The target was a rhodanese domain-containing protein from the Chytriomycetaceae, possibly a single domain of a longer chain. Its site was built mostly from loops and helices, with acidic, basic and hydrophobic side chains close together. The binder was a 113-residue nanobody. All structures and binding effects described here were model predictions, and none was an experimental finding.

Target sequence: MWSSQSAPTLEPEELADWMRDPSKKPNVDYLVVDVRDEDFIGGHISKALNVPSKDFHKDPSSFAAQLAAPKKVVFHCALSQVRGPKAANAYLRDVVAATGSNQQVYVLQGGFTSWQLRYGKDASLTENYDEELWKHNY

Starting nanobody: QVQLQESGGGLVQPGGSLRLSCAASGTTYGLLYMGWYRQAPGKERELVASIFLKWYKKYAESVEGRFTISRDNVKNTLYLQMNSLKPEDTAMYYCRDEDTESWGQGTQVTVSS

This is the structural model for those sequences.
Amino acid sequence: MWSSQSAPTLEPEELADWMRDPSKKPNVDYLVVDVRDEDFIGGHISKALNVPSKDFHKDPSSFAAQLAAPKKVVFHCALSQVRGPKAANAYLRDVVAATGSNQQVYVLQGGFTSWQLRYGKDASLTENYDEELWKHNY
Amino acid sequence: QVQLQESGGGLVQPGGSLRLSCAASGTTYGLLYMGWYRQAPGKERELVASIFLKWYKKYAESVEGRFTISRDNVKNTLYLQMNSLKPEDTAMYYCRDEDTESWGQGTQVTVSS
């Protein structure tokens, strides 16, 4: 019997702890999937894969092979209020449940806007950060 | 939940101008990523312009140079300035909060002599 549960949220601090743990490797232990579309600017979480939500939802299962390797997959968008949860839940339904995968799927709480407030200037955690963009608009 | 209300549509002659407004209200403020869409009779709804934050704007090819998207974060209002209007711009215009995927109810623009 399968469940249509929604993906749980993950606190930014917990993801940062995974990223700082030398025993945990990107795309082996975890992968961050950033589903921002035209708003994928101003920086991103280190080693995140950008899969624009508009492309993802055309066929979520077509991304199964690309996202299959890590034990944990963390989806987010700018705010993680709609696009991030929607993508995570589609992946759970169309990939994880459909293939019987043991992957754990999360939504990063607060999205990139929350992440950059605390970790934007930490080059080990955030790539291509544009502080001026965020200072003047958020 | 964000609520979006468009205004400013109407009947205008070719070559004329209109300014559409989209007032945002509800429990969510600081909307980051917004767009204007339009739907002509018998056609699919299409993106006209989008804005992320203050400066990151994108336009449909058919309106570039004639339309300008902007926002006022104090009033929580999105604008579409439409100049040099053509009959093919006739459509129902909708604003959308791209972050929450919420739609307004639309405002009609009719360009006719």

Residues were numbered sequentially along each chain, without an antibody numbering scheme. Each candidate carried changes to the nanobody and was compared with the parent, the best design up to that point.

## Candidate 1: positions 32 and 58

Leu32 in CDR1 was changed to Val, and Lys58 in CDR2 to Gly. The leucine had rested against target Leu79 and Tyr138, and the lysine had formed a salt bridge with target Glu38. The candidate was inferior by the score. It could not be placed reliably on the target, so contacts offered no explanation, though either the shorter hydrophobic group or the missing charge could have contributed.

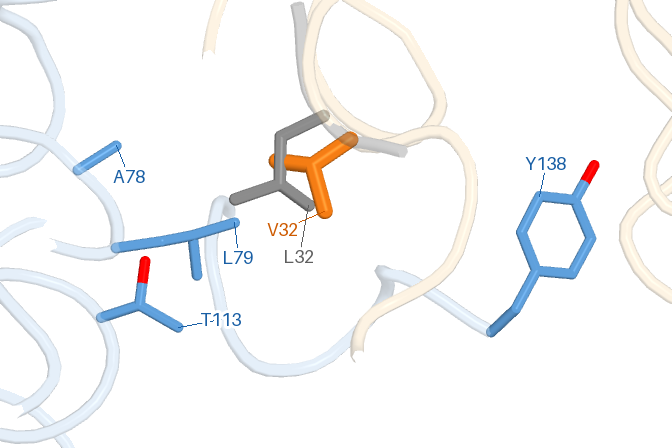
Leu32 to Val near target Leu79, Thr113 and Tyr138, with the old side chain gray, the new one orange and target residues blue. Only one of the repeated predictions is pictured each time, with dashes for its possible hydrogen bonds; only those that persist from model to model count as bonds in the text.

## Candidate 2: positions 55 and 100

Trp55 to Thr replaced a CDR2 residue that only grazed target Asn137, while Thr100 to Tyr replaced a CDR3 residue lying against target Val82. This pair was superior by the score and became the parent. Tyr100 covered target Gln81 as well as Val82, Thr55 brushed target Leu133, and binder Tyr33 left target Glu38. Wider coverage or the removal of an underused bulky ring may have helped.

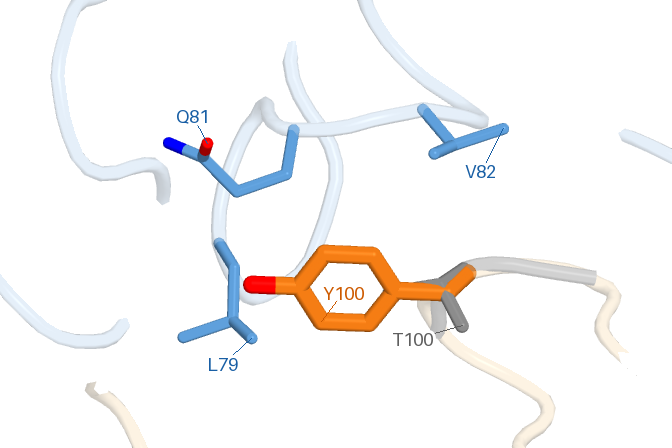
Thr100 to Tyr beside target Leu79, Gln81 and Val82.

## Candidate 3: positions 33 and 56

The changes were Tyr33 to Phe in CDR1 and Tyr56 to Ser in CDR2. Tyr33 had touched target Asp39 and Arg83, and Tyr56 target Ile41. By the score, the result was about level with the parent, which was kept. Phe33 met target Glu38 and Asp39, Ser56 scarcely reached Ile41, and binder Lys54 lost its backbone hydrogen bond to target Asn137. Neither tyrosine seemed essential in this setting.

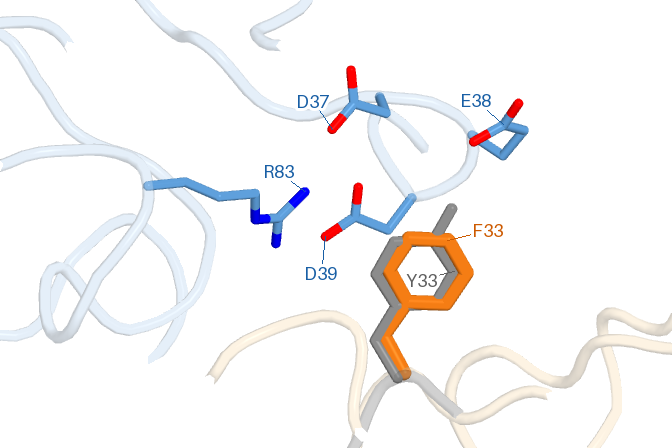
Tyr33 to Phe among target Asp37, Glu38, Asp39 and Arg83.

## Candidate 4: positions 33 and 100

Tyr33 to Phe, at the contact with target Asp39 and Arg83, was paired with Tyr100 to Thr, at target Gln81 and Val82. The score was essentially unchanged, and the parent stayed. Phe33 kept both partners and added target Glu38, while Thr100 held only Val82. This hinted that the earlier gain owed more to Thr55 than to Tyr100, although Phe33 could have masked a loss.

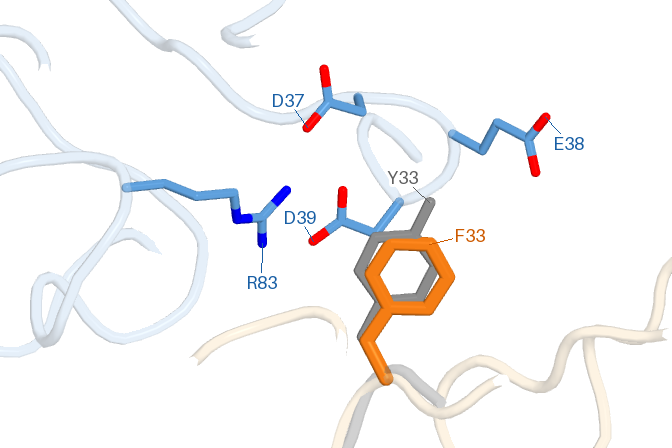
Tyr33 to Phe with target Glu38, Asp39 and Arg83.

## Candidate 5: positions 33 and 101

Tyr33, against target Asp39 and Arg83, was changed to Thr, and Glu101 in CDR3 to Leu. The glutamate had lain along target Val82 and Arg83 and paired with target Lys86. The candidate proved inferior by the score. Thr33 hardly reached Asp39, and Leu101 kept the packing without the salt bridge. Those losses apparently outweighed a new contact between binder Phe52 and target Leu133.

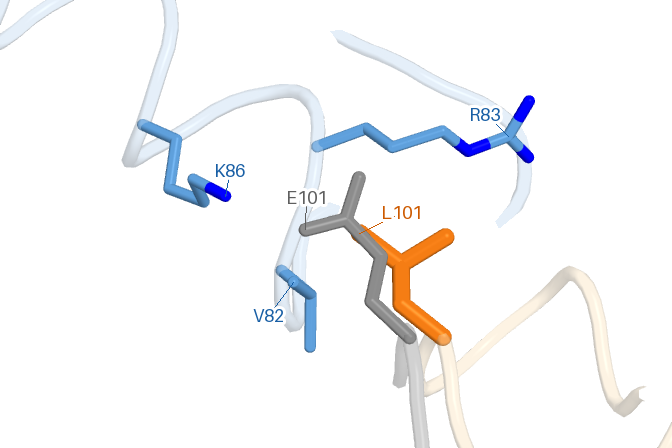
Glu101 to Leu beside target Val82, Arg83 and Lys86.

## Candidate 6: positions 29 and 101

Tyr29 to Asp altered a CDR1 ring touching target Leu79 and Gln81, and Glu101 to Tyr altered the partner of target Lys86. By the score, this was inferior to the parent. Asp29 made no lasting contact, and binder Tyr100 left target Val82. Tyr101 packed on target Val82 and Arg83 but, like leucine, could not form the salt bridge, a plausible shared cause of both setbacks.

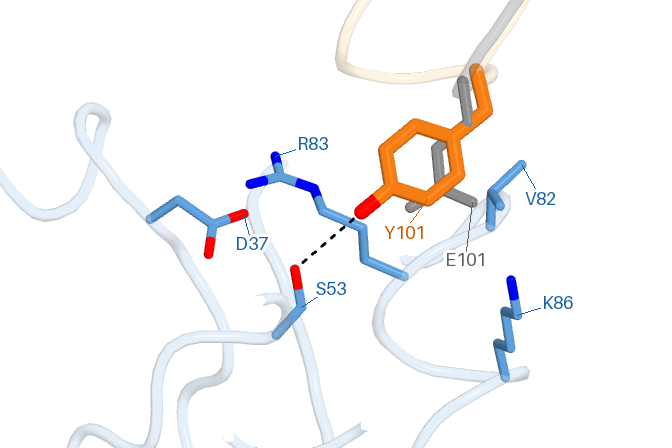
Glu101 to Tyr near target Val82, Arg83 and Lys86.

## Candidate 7: positions 98 and 100

Within CDR3, Glu98 was changed to Pro and Tyr100 to His. Glu98 had only skimmed target Arg83, whereas Tyr100 had covered target Gln81 and Val82. The candidate was superior by the score, and both changes were carried forward.

Pro98 settled against target Asp39, and His100 had no steady partner. Binder Tyr33 traded target Arg83 for Glu38 and Ile41, binder Phe52 moved from target Asp39 to Leu133, and binder Tyr29 left target Leu79. Proline may have stiffened the loop while removing a negative charge near the target's acidic residues, but its effect was not isolated.

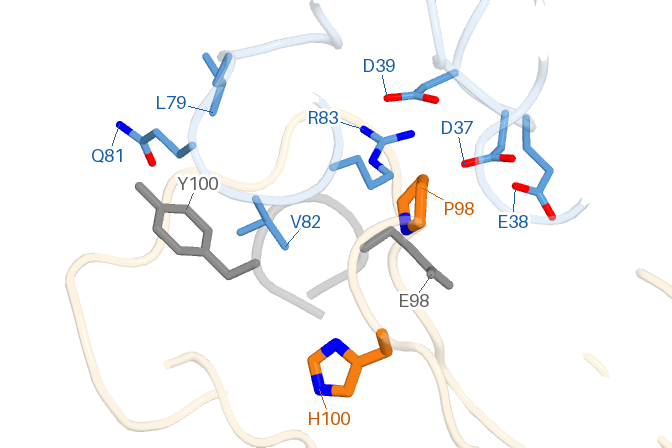
Glu98 to Pro and Tyr100 to His near target Asp39, Gln81, Val82 and Arg83.

## Candidate 8: positions 33 and 99

Tyr33 to Phe came with Asp99 to Thr in CDR3. Tyr33 had lain on target Glu38, Asp39 and Ile41, while Asp99 had touched target Val82 and formed a salt bridge with target Arg83. The outcome was inferior by the score. Phe33 kept the same neighbours, and Thr99 touched target Leu79. The lost salt bridge was the likelier cause, despite new hydrogen bonds from binder Tyr37 to target Glu38 and from the Pro98 backbone to Arg83.

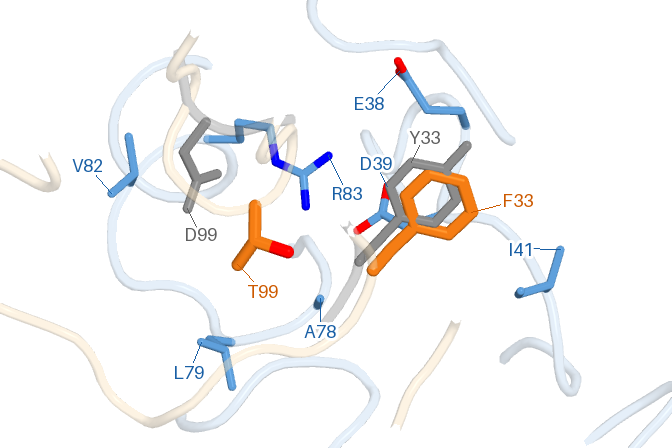
Tyr33 to Phe and Asp99 to Thr near target Glu38, Asp39, Leu79 and Arg83.

## Candidate 9: positions 32 and 54

Leu32, then against target Thr113 and Tyr138, was changed to Ile. Lys54 in CDR2, against target Asn137, was changed to Arg. The score marked this candidate as inferior. Ile32 touched target Leu79 instead, and Arg54 only brushed Asn137. Although both changes were conservative, their different shapes may have fitted the target's C-terminal end less well.

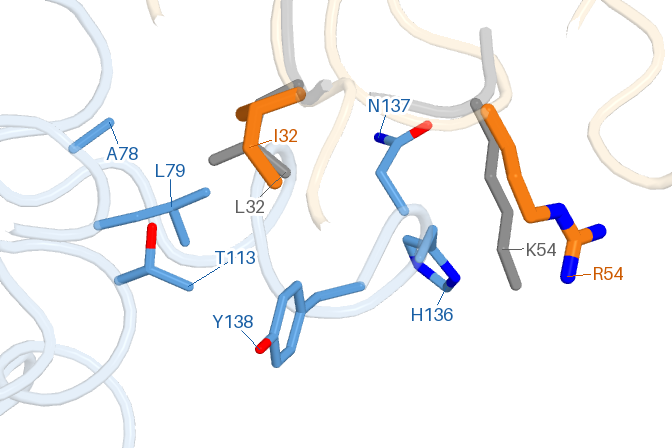
Leu32 to Ile and Lys54 to Arg near target Leu79, Thr113, Asn137 and Tyr138.

## Candidate 10: positions 32 and 101

Leu32 to Tyr enlarged the residue beside target Thr113 and Tyr138, and Glu101 to Lys reversed the charge facing target Lys86. This candidate was far inferior by the score. No dependable binding arrangement emerged, so contacts could not show why. Crowding at position 32 and repulsion between the lysines were both plausible.

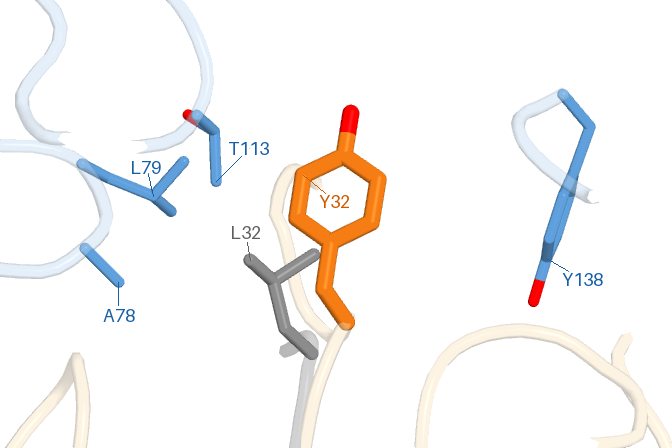
Leu32 to Tyr among target Ala78, Leu79, Thr113 and Tyr138.

## Candidate 11: positions 54 and 99

Lys54 to Glu changed the contact with target Asn137, and Asp99 to Glu lengthened the acid that met target Val82 and Arg83. The score showed no clear difference, so neither change was retained. Glu99 kept the Arg83 salt bridge and touched target Leu79, but came close to the like-charged target Asp39. Binder Tyr37 and the Pro98 backbone gained hydrogen bonds to target Glu38 and Arg83, respectively. Glu54 barely met Asn137, and binder Leu53 left target Trp134, so gains and losses may have cancelled.

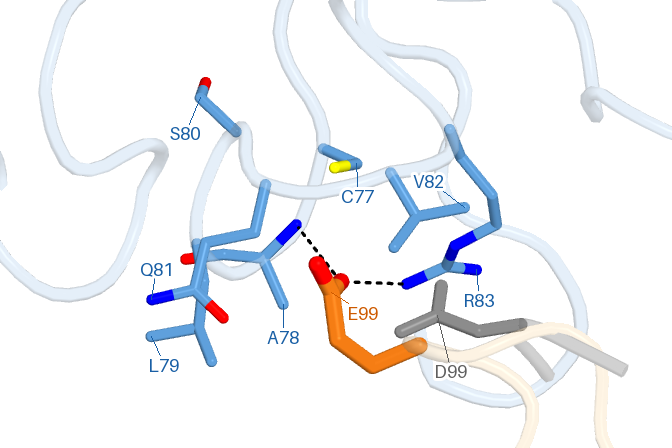
Asp99 to Glu beside target Leu79, Val82 and Arg83.

## Candidate 12: positions 33 and 53

Tyr33 to Phe, over target Glu38, Asp39 and Ile41, was combined with Leu53 to Ile in CDR2. Leu53 had nestled among target Leu133, Trp134, Asn137 and Tyr138. The pair came out inferior by the score. Ile53 kept only Asn137 and Tyr138, and Phe33 lost Ile41. Hydrogen bonds appeared elsewhere, but isoleucine's branching near the backbone probably suited this hydrophobic patch less well.

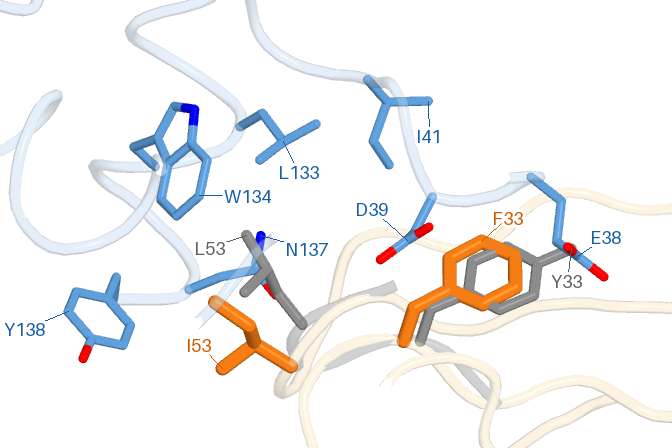
Leu53 to Ile and Tyr33 to Phe near target Asp39, Ile41, Leu133 and Trp134.

## Candidate 13: positions 28 and 99

Thr28 in CDR1, which had no steady target contact, was changed to Ile. Asp99, on target Val82 and paired with target Arg83, was changed to Glu. Superior by the score, this candidate became the parent.

Glu99 again bridged to Arg83 and touched target Leu79, with target Asp39 nearby. Binder Tyr29 gained target Val82, while binder Pro98 packed against target Glu38 and the framework residue Tyr37 hydrogen-bonded to it. Ile28 stayed off the target, so contacts did not explain any part it played. The longer acid may have been useful all along, its benefit offset earlier by Glu54.

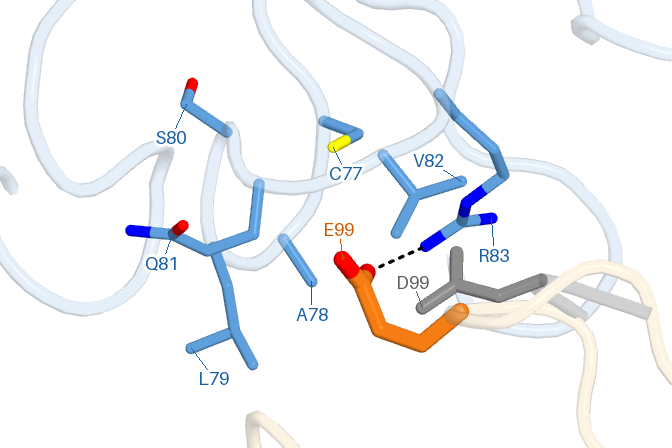
Asp99 to Glu with target Ala78, Leu79, Val82 and Arg83.

## Candidate 14: positions 29 and 56

Tyr29 to Phe and Tyr56 to Phe removed hydroxyls from rings resting on target Gln81 and Val82, and on target Ile41 and Leu133, respectively. The result was inferior by the score. Both rings kept their partners, and binder Arg96 packed on target Glu38, but binder Thr55 lost the backbone and side-chain hydrogen bonds to target Asn137 seen in the parent. That indirect loss may have been the cost.

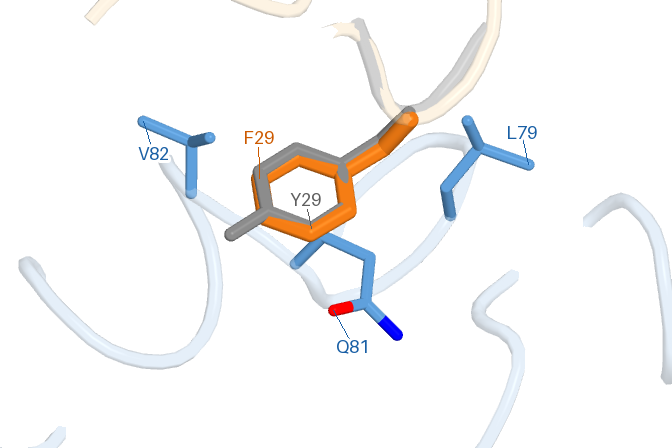
Tyr29 to Phe beside target Leu79, Gln81 and Val82.

## Candidate 15: positions 52 and 53

In CDR2, Phe52 was changed to Gln and Leu53 to Arg. Both had packed against target Leu133 and Trp134, with Phe52 also reaching Ile41, and Leu53 reaching Asn137 and Tyr138. By the score, the candidate was inferior by a wide margin. Gln52 lost Trp134, Arg53 kept only Trp134, and binder Tyr29 left target Gln81 and Val82. Polar and charged groups were probably poor cover for this hydrophobic surface.

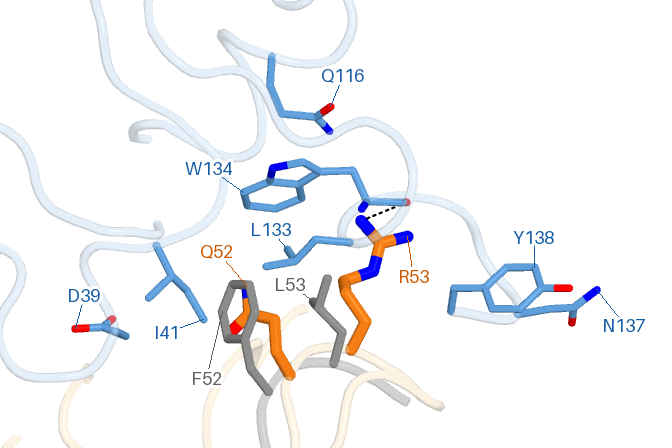
Leu53 to Arg and Phe52 to Gln near target Ile41, Leu133, Trp134 and Tyr138.

## Candidate 16: positions 29 and 56

Tyr29 to Arg and Tyr56 to Lys put positive charges where rings had met target Gln81 and Val82, and target Ile41 and Leu133. The candidate was inferior to its parent by the score. Arg29 held only Gln81, and although Lys56 kept its neighbours, binder Thr55 lost its backbone hydrogen bond to target Asn137. As with the phenylalanines, the replacements may have disturbed the seating of CDR2.

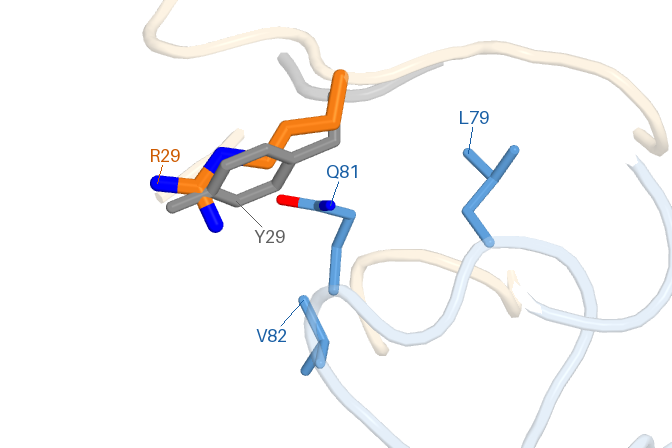
Tyr29 to Arg near target Leu79, Gln81 and Val82.

## Candidate 17: positions 29 and 52

Tyr29, on target Gln81 and Val82, was changed to Arg. Phe52, on target Ile41, Leu133 and Trp134, was changed to Tyr. The score placed this pair as inferior. Arg29 kept both contacts, but Tyr52 lost Trp134, and binder Glu101 left Val82. Glutamine had lost Trp134 too, suggesting that position 52 preferred a wholly nonpolar side chain, though Arg29 may have shared the blame.

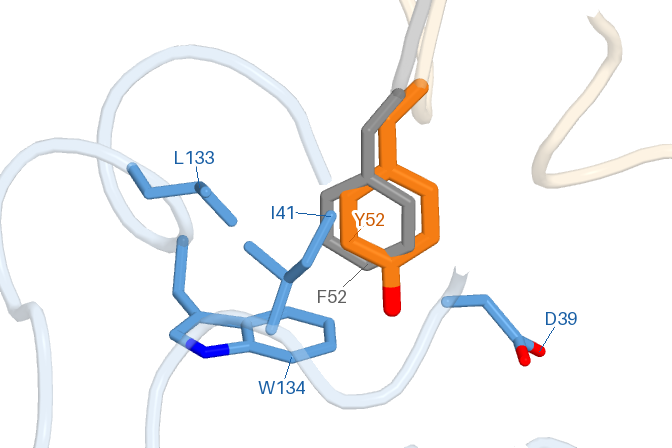
Phe52 to Tyr among target Asp39, Ile41, Leu133 and Trp134.

## Candidate 18: positions 54 and 98

Binder Lys54, against target Asn137, was changed to Glu, as was Pro98. The proline had touched target Glu38 and hydrogen-bonded through its backbone to target Arg83. This candidate was markedly inferior by the score. Glu54 merely grazed target His136, and Glu98 only skimmed Arg83 and the target's own Lys54. Binder Tyr33 shifted off target Ile41, and binder Tyr37 lost its bond to Glu38. Since Glu54 had been tolerated in candidate 11, losing the proline was probably the larger cause.

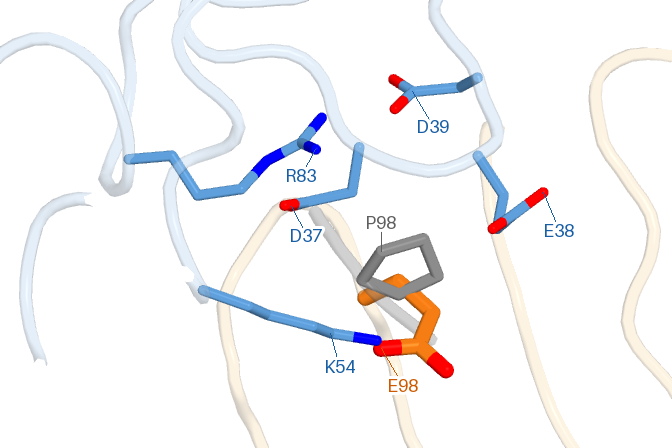
Pro98 to Glu near target Glu38, Asp39, Lys54 and Arg83.

## The resulting design

Candidate 13 was the best overall, far superior to the start by the score and with a confidently predicted interface. Its net changes were Thr28 to Ile, Trp55 to Thr, Glu98 to Pro, Asp99 to Glu and Thr100 to His.

Final nanobody: QVQLQESGGGLVQPGGSLRLSCAASGTIYGLLYMGWYRQAPGKERELVASIFLKTYKKYAESVEGRFTISRDNVKNTLYLQMNSLKPEDTAMYYCRDPEHESWGQGTQVTVSS

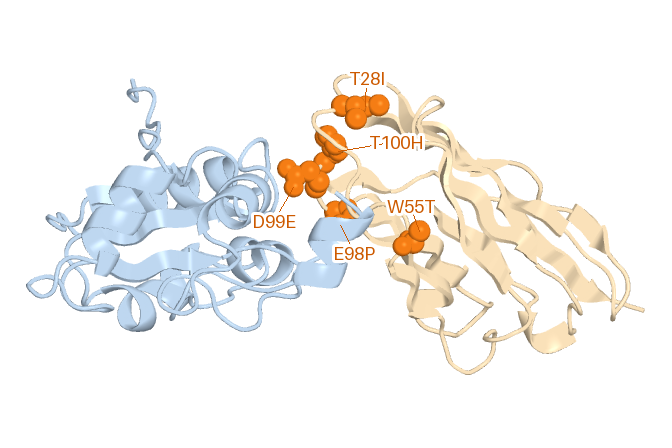
The final complex, with the target pale blue, the binder pale orange and side chains that differ from the start as orange spheres.

## What the predictions favored

The predictions favored nonpolar cover for target Ile41, Leu133, Trp134 and Tyr138, supplied by binder Phe52 and Leu53 with Tyr56 alongside. Nearby, binder Thr55 hydrogen-bonded to target Asn137, and binder Lys54 packed against it. CDR1 did best with Tyr29 over target Gln81 and Val82, Leu32 by target Leu79, and an aromatic ring at position 33.

In CDR3, the preference was for proline at 98 and acids at 99 and 101, facing target Arg83 and Lys86. Target Glu38 was met by a salt bridge from binder Arg96 and a hydrogen bond from binder Tyr37. Binder positions 28 and 100 made no steady contact.

The predictions argued against removing or reversing the CDR3 acids, restoring glutamate at 98, placing polar groups at 52 and 53, or reshaping the leucines at 32 and 53. Because every candidate carried paired changes, each of these single-position preferences remained an inference.